The starting design was a 122-residue nanobody directed at the outer-membrane lipoprotein LolB from Candidatus Kinetoplastibacterium. It lay across several strands and a helix of the target, using framework residues as well as all three CDRs. All structures and binding outcomes described here are computational estimates, and none has been measured.

Target sequence: MLSRLFYTVSLFALCLLSSSCVHKSLINDRAFERTGSFYIVEKENSKTLRAFQGNFFWNDYDEYYEMGLSNFFGKRELYLKVSSENALLRTADGFYLQSLDVDSLVSQFLGYKIPMNSLRLWLKGYFAFNDVPEKLSKDKFNKTNFFVVSEWEVTLSSYDVFGPRKIILQRKQENSSITIKLIVKN

Starting nanobody: QVQLQESGGGLVQAGGSLRLSCAASGTLGSFRIMGWYRQAPGKERELVASINRFGITNYADSVKGRFTISRDNAKNTVYLQMNSLKPEDTAVYYCAVAIFRTRSSSWFVSYWGQGTQVTVSS

Co-folded model of the target and the binder:
């Protein structure tokens, strides 16, 4: 009689420990994750200089975030990893750039300084602490749909519960421009 | 087909200066990133400085304020001016270029130089 009670209590405790471990594992894996397609166009004097598109992923793990760009055949052509102490940008053939300043590192690739830590929050539908949004507008559901920060024109739309699923970044300089479009599919 | 020819390495006393040059031959296109990397004995290769088609530069923290990357687009040449050299700067210095190709199965193709030795004596 007592041995069965002891046995059942031990099995219950083991199940609780297993459930706790699984639950903690799922909590520890709660990264902000986006996947989808992208489109980047660079123009100079109204002529297209570069245009490329493919698939992207974006993973945010709090201590760091990472982004990858792939062609439509699944080859990862560009990888970026950003922590508070380092940013690394790597191409498929092993060329790489590294810096403490992710914005300088990205501008080496794109020729335009993107406020990457602001973009990290814009993908979630928030403003960064230092953002000073101009020309701010909202859609009929009171969701931010357009603003300007640091000369970037930002359009956000097609929101889900995690944030916008369509993100358009545009920046114009005197003789050049860049447009970046992200379409989330997850 | 891109070939990189490095020059300007050598032996220098601590506190001295050297200027490295890297001349690129072949078709580079307008979309390129050029840089200098170094590898000391028993250490991994590290980025020293890079410069893009727009003149935007990037430096390793260990060389900021001492080294300057620059370019001459007419000669397809990148330079690394190294001032206030320290024994810790002793390494083989490599030039590299990454070229963007819009209609290739690979977006970037990179080329590496053979390296030039820089030795800083104490």
């Amino acid at each position: 009689m007592l041995s069965r009670l002891f046995y059942t209590v031990s099995l219950f405790a083991l199940c609780l420990l297993s459930s706790s471990c699984v639950h903690k594992s799922l909590i520890n894996d709660r990264a902000f994750e986006r996947t989808g397609s992208f489109y980047i166009v660079e123009k100079e004097n109204s002529k297209t200089l570069r245009a490329f598109q493919g698939n992207f992923f974006w993973n945010d793990y709090d201590e760091y975030y990472e982004m990858g760009l792939s062609n439509f055949f699944g080859k990862r052509e560009l990888y970026l990893k950003v922590s508070s102490e380092n940013a690394l940008l790597r191409t498929a053939d092993g060329f790489y750039l590294q810096s403490l300043d992710v914005d300088s590192l990205v501008s080496q690739f794109l020729g335009y300084k993107i406020p990457m830590n602001s973009l990290r929050l814009w993908l979630k539908g928030y403003f960064a602490f230092n953002d000073v949004p101009e020309k701010l507008s909202k859609d009929k559901f009171n969701k931010t749909n357009f603003f300007v920060v640091s000369e970037w024109e930002v359009t956000l739309s097609s929101y889900d519960v995690f944030g916008p699923r369509k993100i358009i970044l545009q920046r114009k300089q005197e003789n050049s421009s860049i447009t970046i479009k992200l379409i989330v599919k997850n | 087909q891109v070939q990189l020819q490095e020059s300007g390495g050598g032996l220098v006393q601590a506190g001295g200066s050297l200027r490295l040059s890297c001349a690129a031959s072949g078709t580079l296109g307008s979309f390129r990133i050029m840089g200098w990397y170094r590898q000391a004995p028993g250490k991994e290769r590290e980025l020293v400085a890079s410069i893009n088609r727009f003149g935007i530069t990037n430096y390793a923290d260990s060389v900021k304020g001492r080294f300057t990357i620059s370019r001459d687009n007419a000669k397809n040449t990148v330079y690394l001016q190294m001032n206030s050299l320290k024994p810790e700067d002793t390494a083989v210095y490599y030039c590299a270029v990454a070229i963007f190709r819009t209609r290739s199965s690979s977006w970037f193709v990179s080329y590496w130089g053979q390296g030039t030795q820089v030795t800083v004596s104490s």

Residues are numbered sequentially along each chain, not by an antibody scheme. The nanobody's CDR1 touched the LolB strands carrying Arg50 and Phe95, while framework Tyr37 and Arg45 hydrogen-bonded to the backbone of LolB Tyr96. CDR2 met the target's helix around Gln108, and CDR3 spread over the strands bearing its Phe52, Leu69 and Glu77. Each round made substitutions in the template, meaning the best nanobody so far, and was judged against it.

Round 1 introduced Phe31Leu/Ile33Met in CDR1. Phe31 had rested against LolB Leu49 and Arg50, and Ile33 against LolB Phe95 and Leu97. Predicted binding was greatly reduced, and no reliable complex emerged. Both replacements were hydrophobic, so the shape of the flat ring or the branched side chain may have mattered, although their effects could not be separated.

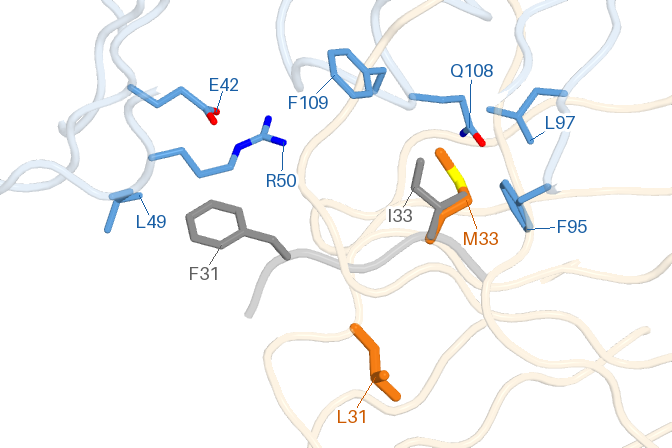
Phe31Leu/Ile33Met laid onto the earlier design's pose near LolB Leu49, Arg50, Phe95 and Leu97, with old side chains gray, new ones orange and target residues blue. Here and below, any dashes link polar atoms that lie close in one sampled model; the text goes by what most predictions agree on, which may be fewer bonds.

Round 2 made the single CDR3 substitution Trp107Arg. The tryptophan had contacted LolB Phe38, Phe52, Leu69, Ser70, Asn71 and Glu77, also forming a backbone hydrogen bond to the last. The variant was strongly disfavored by the calculation and could not be placed with confidence. Even with a glutamate nearby, a flexible, charged side chain was probably a poor substitute for a broad ring on this largely nonpolar patch.

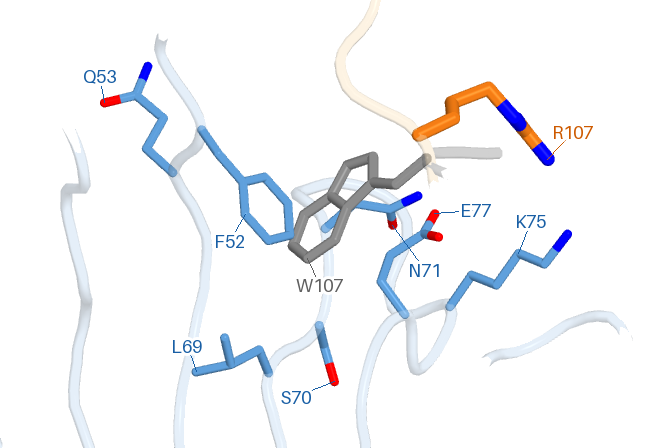
Trp107Arg beside LolB Phe52, Leu69, Asn71 and Glu77.

In round 3, Asn52Tyr/Ala98Tyr/Phe100Tyr added three tyrosines. Asn52 had hydrogen-bonded to the backbone of LolB Ser107 and Gln108, Ala98 had touched LolB Phe95, and Phe100 had lain against LolB Arg50 and Phe52. This design was expected to be a much weaker binder, and its position on the target was uncertain. Large rings may have crowded the sites previously held by asparagine and alanine.

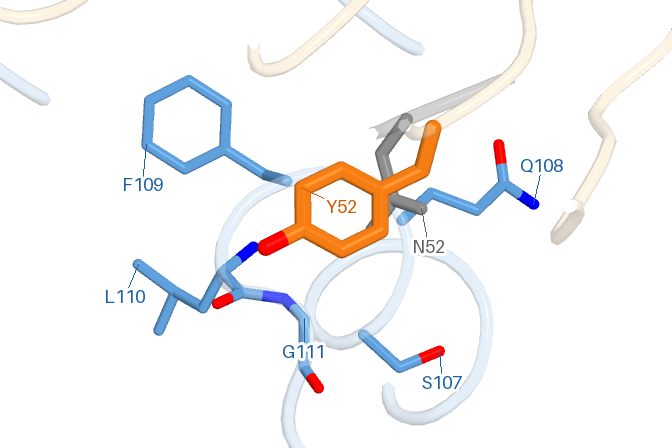
Asn52Tyr beside LolB Ser107, Gln108 and Gly111.

Round 4 combined Phe54Gly/Trp107Leu, replacing the CDR2 ring on LolB Gly111 and the CDR3 ring on the patch around LolB Phe52 and Leu69. The pair came out far behind in the prediction, without a dependable binding arrangement. Losing aromatic surface from two loops at once was a plausible cause.

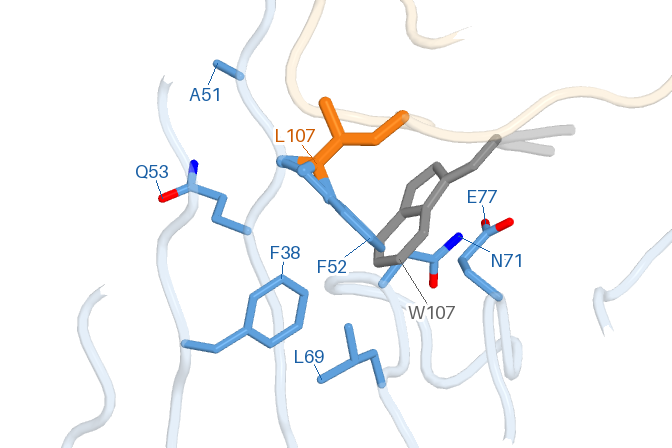
Trp107Leu near LolB Phe38, Phe52, Leu69 and Glu77.

Round 5 tested Ser110Gly in CDR3. The serine had hydrogen-bonded to LolB Asp93 through both side chain and backbone, and had touched LolB Phe95. Predicted binding was reduced. Glycine kept only the backbone bond, and new contacts from nanobody Thr102 and Phe108 did not make up the difference. The hydroxyl appeared to be a useful partner for the carboxylate, though added loop flexibility could also have contributed.

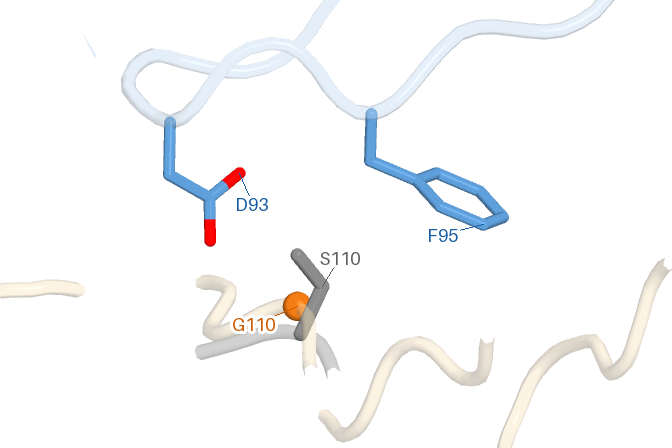
Ser110Gly beside LolB Asp93 and Phe95.

Round 6 brought Phe100Ile/Val109Gln into CDR3. Phe100 had leaned on LolB Arg50 and Phe52, whereas Val109 only grazed LolB Asp93. The variant came out ahead in the prediction and became the template. Ile100 packed against LolB Phe52 and Phe109, while Gln109 stayed peripheral. Nanobody Thr102 now reached LolB Arg50, and nanobody Phe108 added LolB Glu77 and Leu78. The branched isoleucine may have let the loop settle more closely, but neither substitution was tested alone.

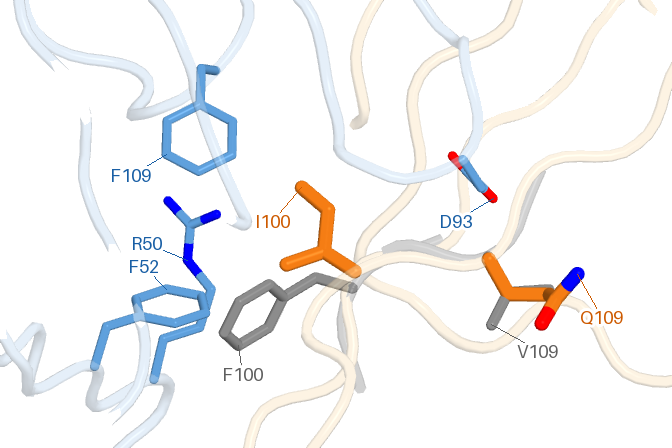
Phe100Ile/Val109Gln with LolB Arg50, Phe52, Asp93 and Phe109.

Round 7 applied Val97Lys/Ala98Leu/Phe108Leu. Val97 had skimmed LolB Phe95, Ala98 had packed against it, and Phe108 had covered LolB Glu77, Leu78, Thr91 and Phe109. Predicted binding was essentially unchanged, and the template was retained. Lys97 remained marginal. Leu98 extended to LolB Thr91 and Phe109, while Leu108 gave up LolB Leu78 and Thr91. Nanobody Arg32 gained contact with LolB Phe109 but approached the like charge of LolB Arg50, and other nanobody contacts to both were lost. Gains and losses seemed to cancel.

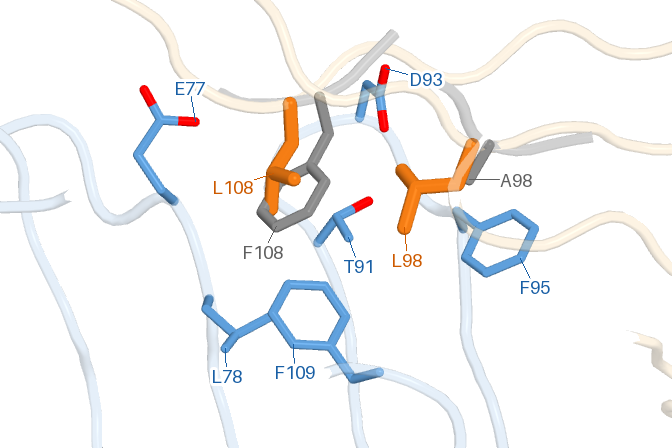
Ala98Leu and Phe108Leu near LolB Glu77, Leu78, Thr91, Phe95 and Phe109.

In round 8, Arg101Met/Thr102Leu replaced an arginine that brushed LolB Phe52 and a threonine that rested on LolB Arg50. The calculation found little to choose between variant and template, so the template stayed. Met101 made no lasting contact, Leu102 still met LolB Arg50, and nanobody Ile100 and Trp112 lost some packing. Extra hydrophobicity here apparently offered no net benefit.

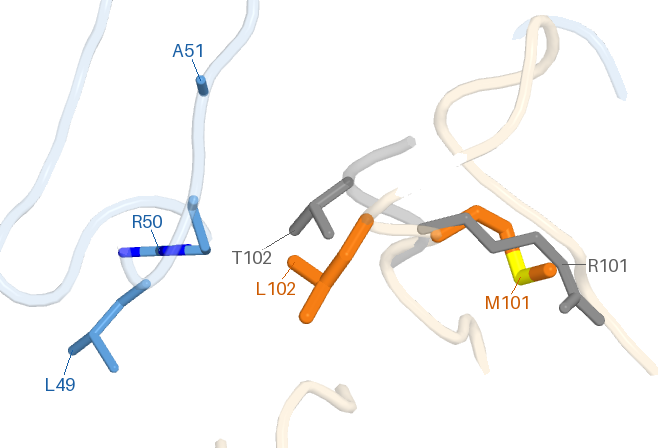
Arg101Met/Thr102Leu beside LolB Leu49, Arg50 and Ala51.

Round 9 tried Ile56Tyr/Val97Tyr/Trp107Leu. Ile56 had formed a backbone hydrogen bond to LolB Gln108, Val97 lay at the fringe of LolB Phe95, and Trp107 still covered its patch around LolB Leu69. The combination was heavily disfavored by the calculation, which gave no trustworthy complex. Losing the indole was again a likely factor, though either tyrosine could have added to the damage.

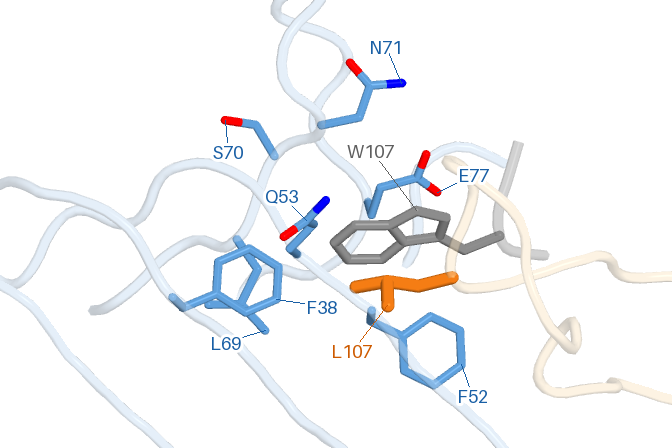
Trp107Leu among LolB Phe38, Phe52, Leu69 and Asn71.

Round 10 made Asn58Leu alone, in CDR2, where the asparagine had hydrogen-bonded to the backbone of LolB Gln98. Predicted binding was improved, and the substitution was carried forward. Leu58 packed against LolB Leu97 and Gln108, although nanobody Ile33 lost touch with the former. Covering nonpolar surface between the target's strand and helix was apparently worth more than the hydrogen bond.

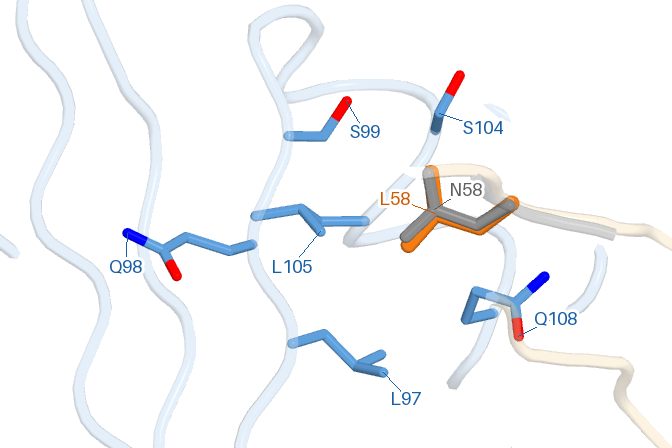
Asn58Leu near LolB Leu97, Gln98, Leu105 and Gln108.

Round 11 paired Leu58Ile/Trp107Leu, altering the leucine on LolB Leu97 and Gln108 and the tryptophan on the patch around LolB Phe52. The result was expected to be a weaker binder. Ile58 shifted toward the helix, touching LolB Ser104, Leu105 and Gln108. Leu107 kept LolB Phe52 and Glu77, including the backbone bond, but no longer reached LolB Phe38, Leu69, Ser70 or Asn71. That shrunken footprint suggested that leucine was too small, although Ile58 may have shared responsibility.

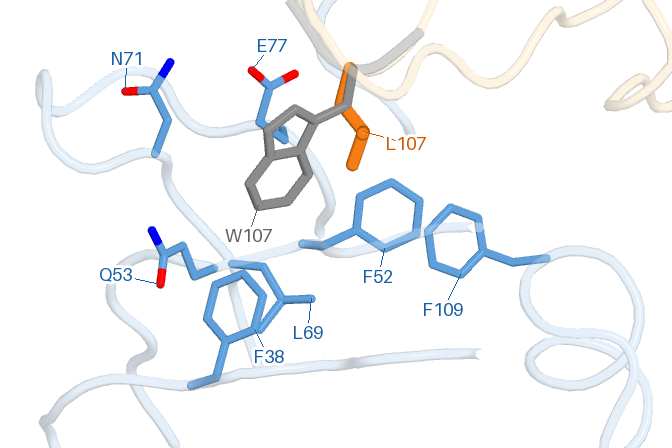
Trp107Leu with LolB Phe38, Phe52, Leu69 and Glu77.

Round 12 introduced Ser50Thr/Asn52Gly/Thr102Ser. Ser50 had hydrogen-bonded to LolB Gln108, Asn52 to the backbone of LolB Ser107 and Gln108, and Thr102 had touched LolB Arg50. The calculation favored this variant, which became the template. Thr50 kept its hydrogen bond and added packing on LolB Leu97, and Gly52 bonded to LolB Gln108 through its backbone. Ser102 stayed on LolB Arg50 and gained a hydrogen bond to the backbone of LolB Ala51. Nanobody Arg53 formed a salt bridge with LolB Glu42 and a hydrogen bond to the backbone of LolB Leu110, while nearing the like-charged LolB Arg50. Glycine may have let CDR2 readjust, but the gain could be credited only to the whole set.

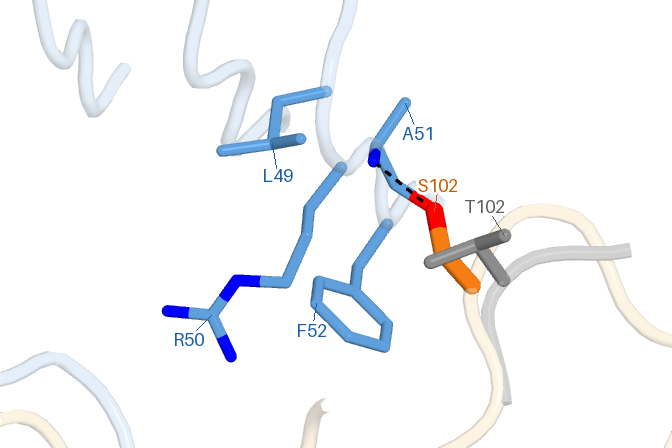
Thr102Ser beside LolB Arg50, Ala51 and Phe52.

Round 13 examined Leu58Thr. By then the leucine lay against LolB Leu97, Leu105 and Gln108. The variant came out behind in the prediction. Thr58 reached only LolB Gln108, and nanobody Arg53 and Phe54 lost packing on LolB Gly111 and Tyr112, respectively. Threonine was probably too short and polar to span the target's two leucines.

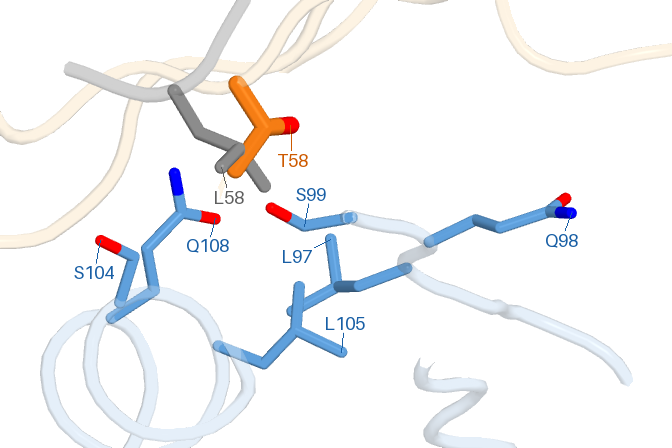
Leu58Thr near LolB Leu97, Leu105 and Gln108.

Round 14 combined Thr50Ile/Arg101Asn/Ser106Gly. Thr50 had touched LolB Leu97 and hydrogen-bonded to LolB Gln108, Arg101 had grazed LolB Phe52, and Ser106 had hydrogen-bonded to LolB Lys75. Predicted binding fell. Ile50 packed on both of threonine's partners without the hydrogen bond, Asn101 made no stable contact, and Gly106 lost the bond to the lysine. Removing the two hydroxyls was a reasonable explanation, with their separate costs unknown.

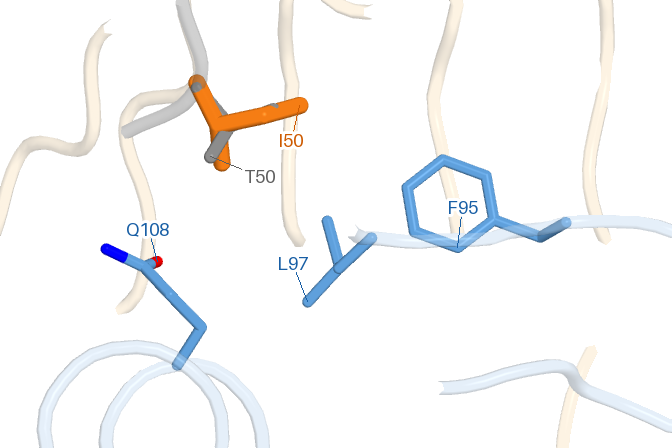
Thr50Ile beside LolB Phe95, Leu97 and Gln108.

Round 15 tested Ser105Gly at a CDR3 position whose backbone hydrogen-bonded to LolB Asn71. Predicted binding was about the same, and the serine was retained. Glycine preserved the bond, though nanobody Arg103 lost packing on LolB Ala51. A contact made through the main chain presumably had little need of the side chain.

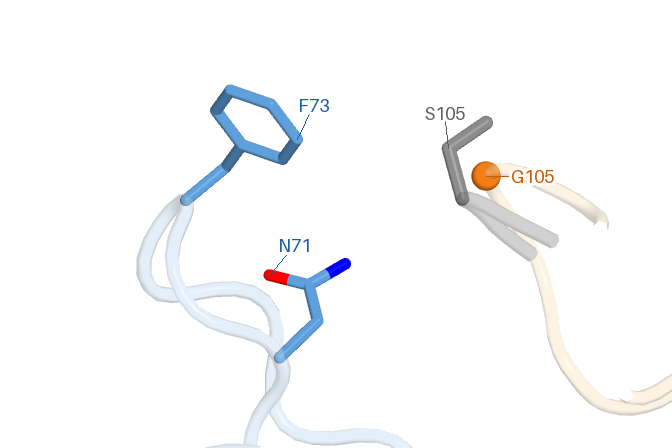
Ser105Gly beside LolB Asn71 and Phe73.

In round 16, Leu58Glu replaced the leucine lying against LolB Leu97, Leu105 and Gln108. This variant was expected to be a far weaker binder. Glu58 hydrogen-bonded to LolB Ser99 and Ser104 and still touched LolB Gln108, but left both leucines. Nanobody Gly52 and Ile56 also lost their backbone bonds to LolB Gln108. The new bonds probably could not repay the cost of putting a charge at a nonpolar site and disturbing CDR2.

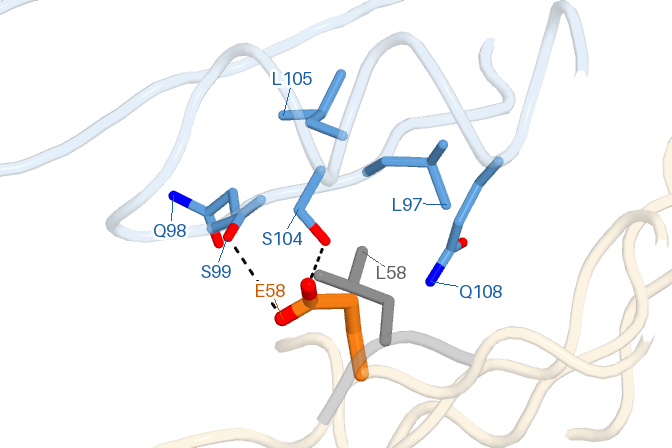
Leu58Glu among LolB Leu97, Ser99, Ser104, Leu105 and Gln108.

Round 17 applied Gly52Ile/Ala96Gly. Gly52 had made a backbone hydrogen bond to LolB Gln108, and Ala96 had only slight contact with LolB Phe95. The variant came out roughly level in the prediction and was not adopted. Ile52 packed against LolB Gln108, Gly96 remained marginal, and nanobody Trp107 gained LolB Phe109. Nanobody Arg53 lost its bonds to LolB Glu42 and Leu110 but also escaped the like charge of LolB Arg50. These exchanges may have balanced, and glycine was evidently not essential at position 52.

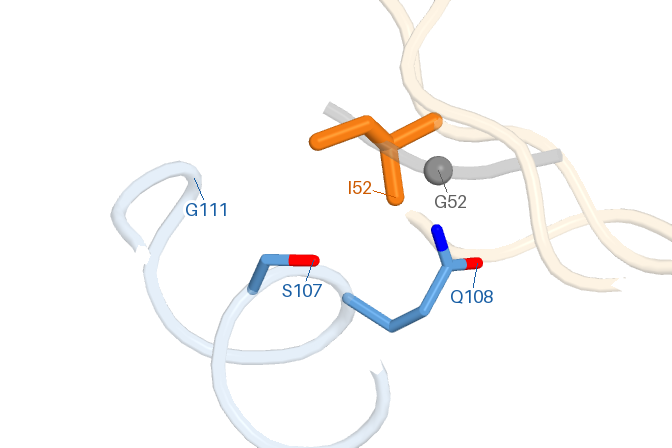
Gly52Ile beside LolB Ser107, Gln108 and Gly111.

Round 18 made Phe54Val/Ser102Arg/Phe108Ser. Phe54 had covered LolB Gly111 and Tyr112, Ser102 had engaged LolB Arg50 and Ala51, and Phe108 had lain on LolB Glu77, Leu78, Thr91 and Phe109. The calculation disfavored the variant. Val54 had no persistent partner, Ser108 merely skimmed LolB Thr91 and Asp93, and Arg102 hydrogen-bonded to the backbone of LolB Thr48 and Leu49. Lost aromatic packing likely outweighed the new bonds, although no substitution was isolated.

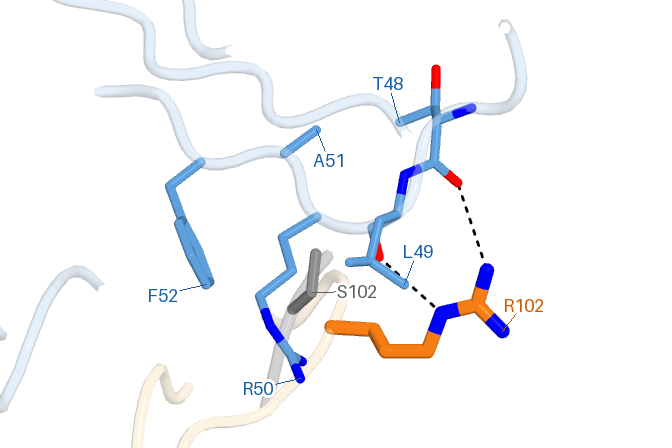
Ser102Arg near LolB Thr48, Leu49, Arg50 and Ala51.

The best design overall was therefore the template from round 12, carrying Ser50Thr/Asn52Gly/Asn58Leu/Phe100Ile/Thr102Ser/Val109Gln. It was expected to be a much stronger binder than the starting nanobody, and its interface was modelled with confidence.

Final nanobody: QVQLQESGGGLVQAGGSLRLSCAASGTLGSFRIMGWYRQAPGKERELVATIGRFGITLYADSVKGRFTISRDNAKNTVYLQMNSLKPEDTAVYYCAVAIIRSRSSSWFQSYWGQGTQVTVSS

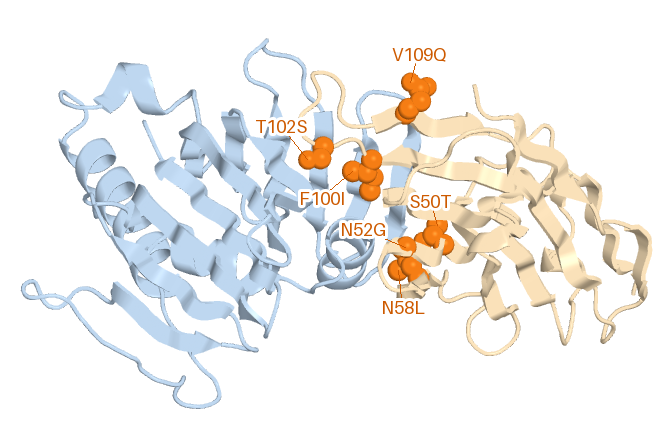
The whole final complex, with LolB pale blue, the nanobody pale orange and side chains that differ from the start shown as orange spheres.

Against this target, the predictions favored two hydrophobic anchors in the nanobody: tryptophan at 107, over LolB Phe38, Phe52 and Leu69, and leucine at 58, spanning LolB Leu97, Leu105 and Gln108. They also favored a serine at 110 to partner LolB Asp93. With less certainty, because these were changed only in combination, they supported Phe31, Ile33, Phe54, Ile100 and Phe108 for packing, and small hydroxyl side chains at 50, 102 and 106 for hydrogen bonds. Framework Tyr37 and Arg45 held the backbone of LolB Tyr96 in both the starting and final models but were never varied. Position 105 tolerated glycine, and 52 accepted glycine or isoleucine. The predictions argued against a charge at either anchor, a short polar residue at 58, a smaller side chain at 107, and several bulky tyrosines added at once.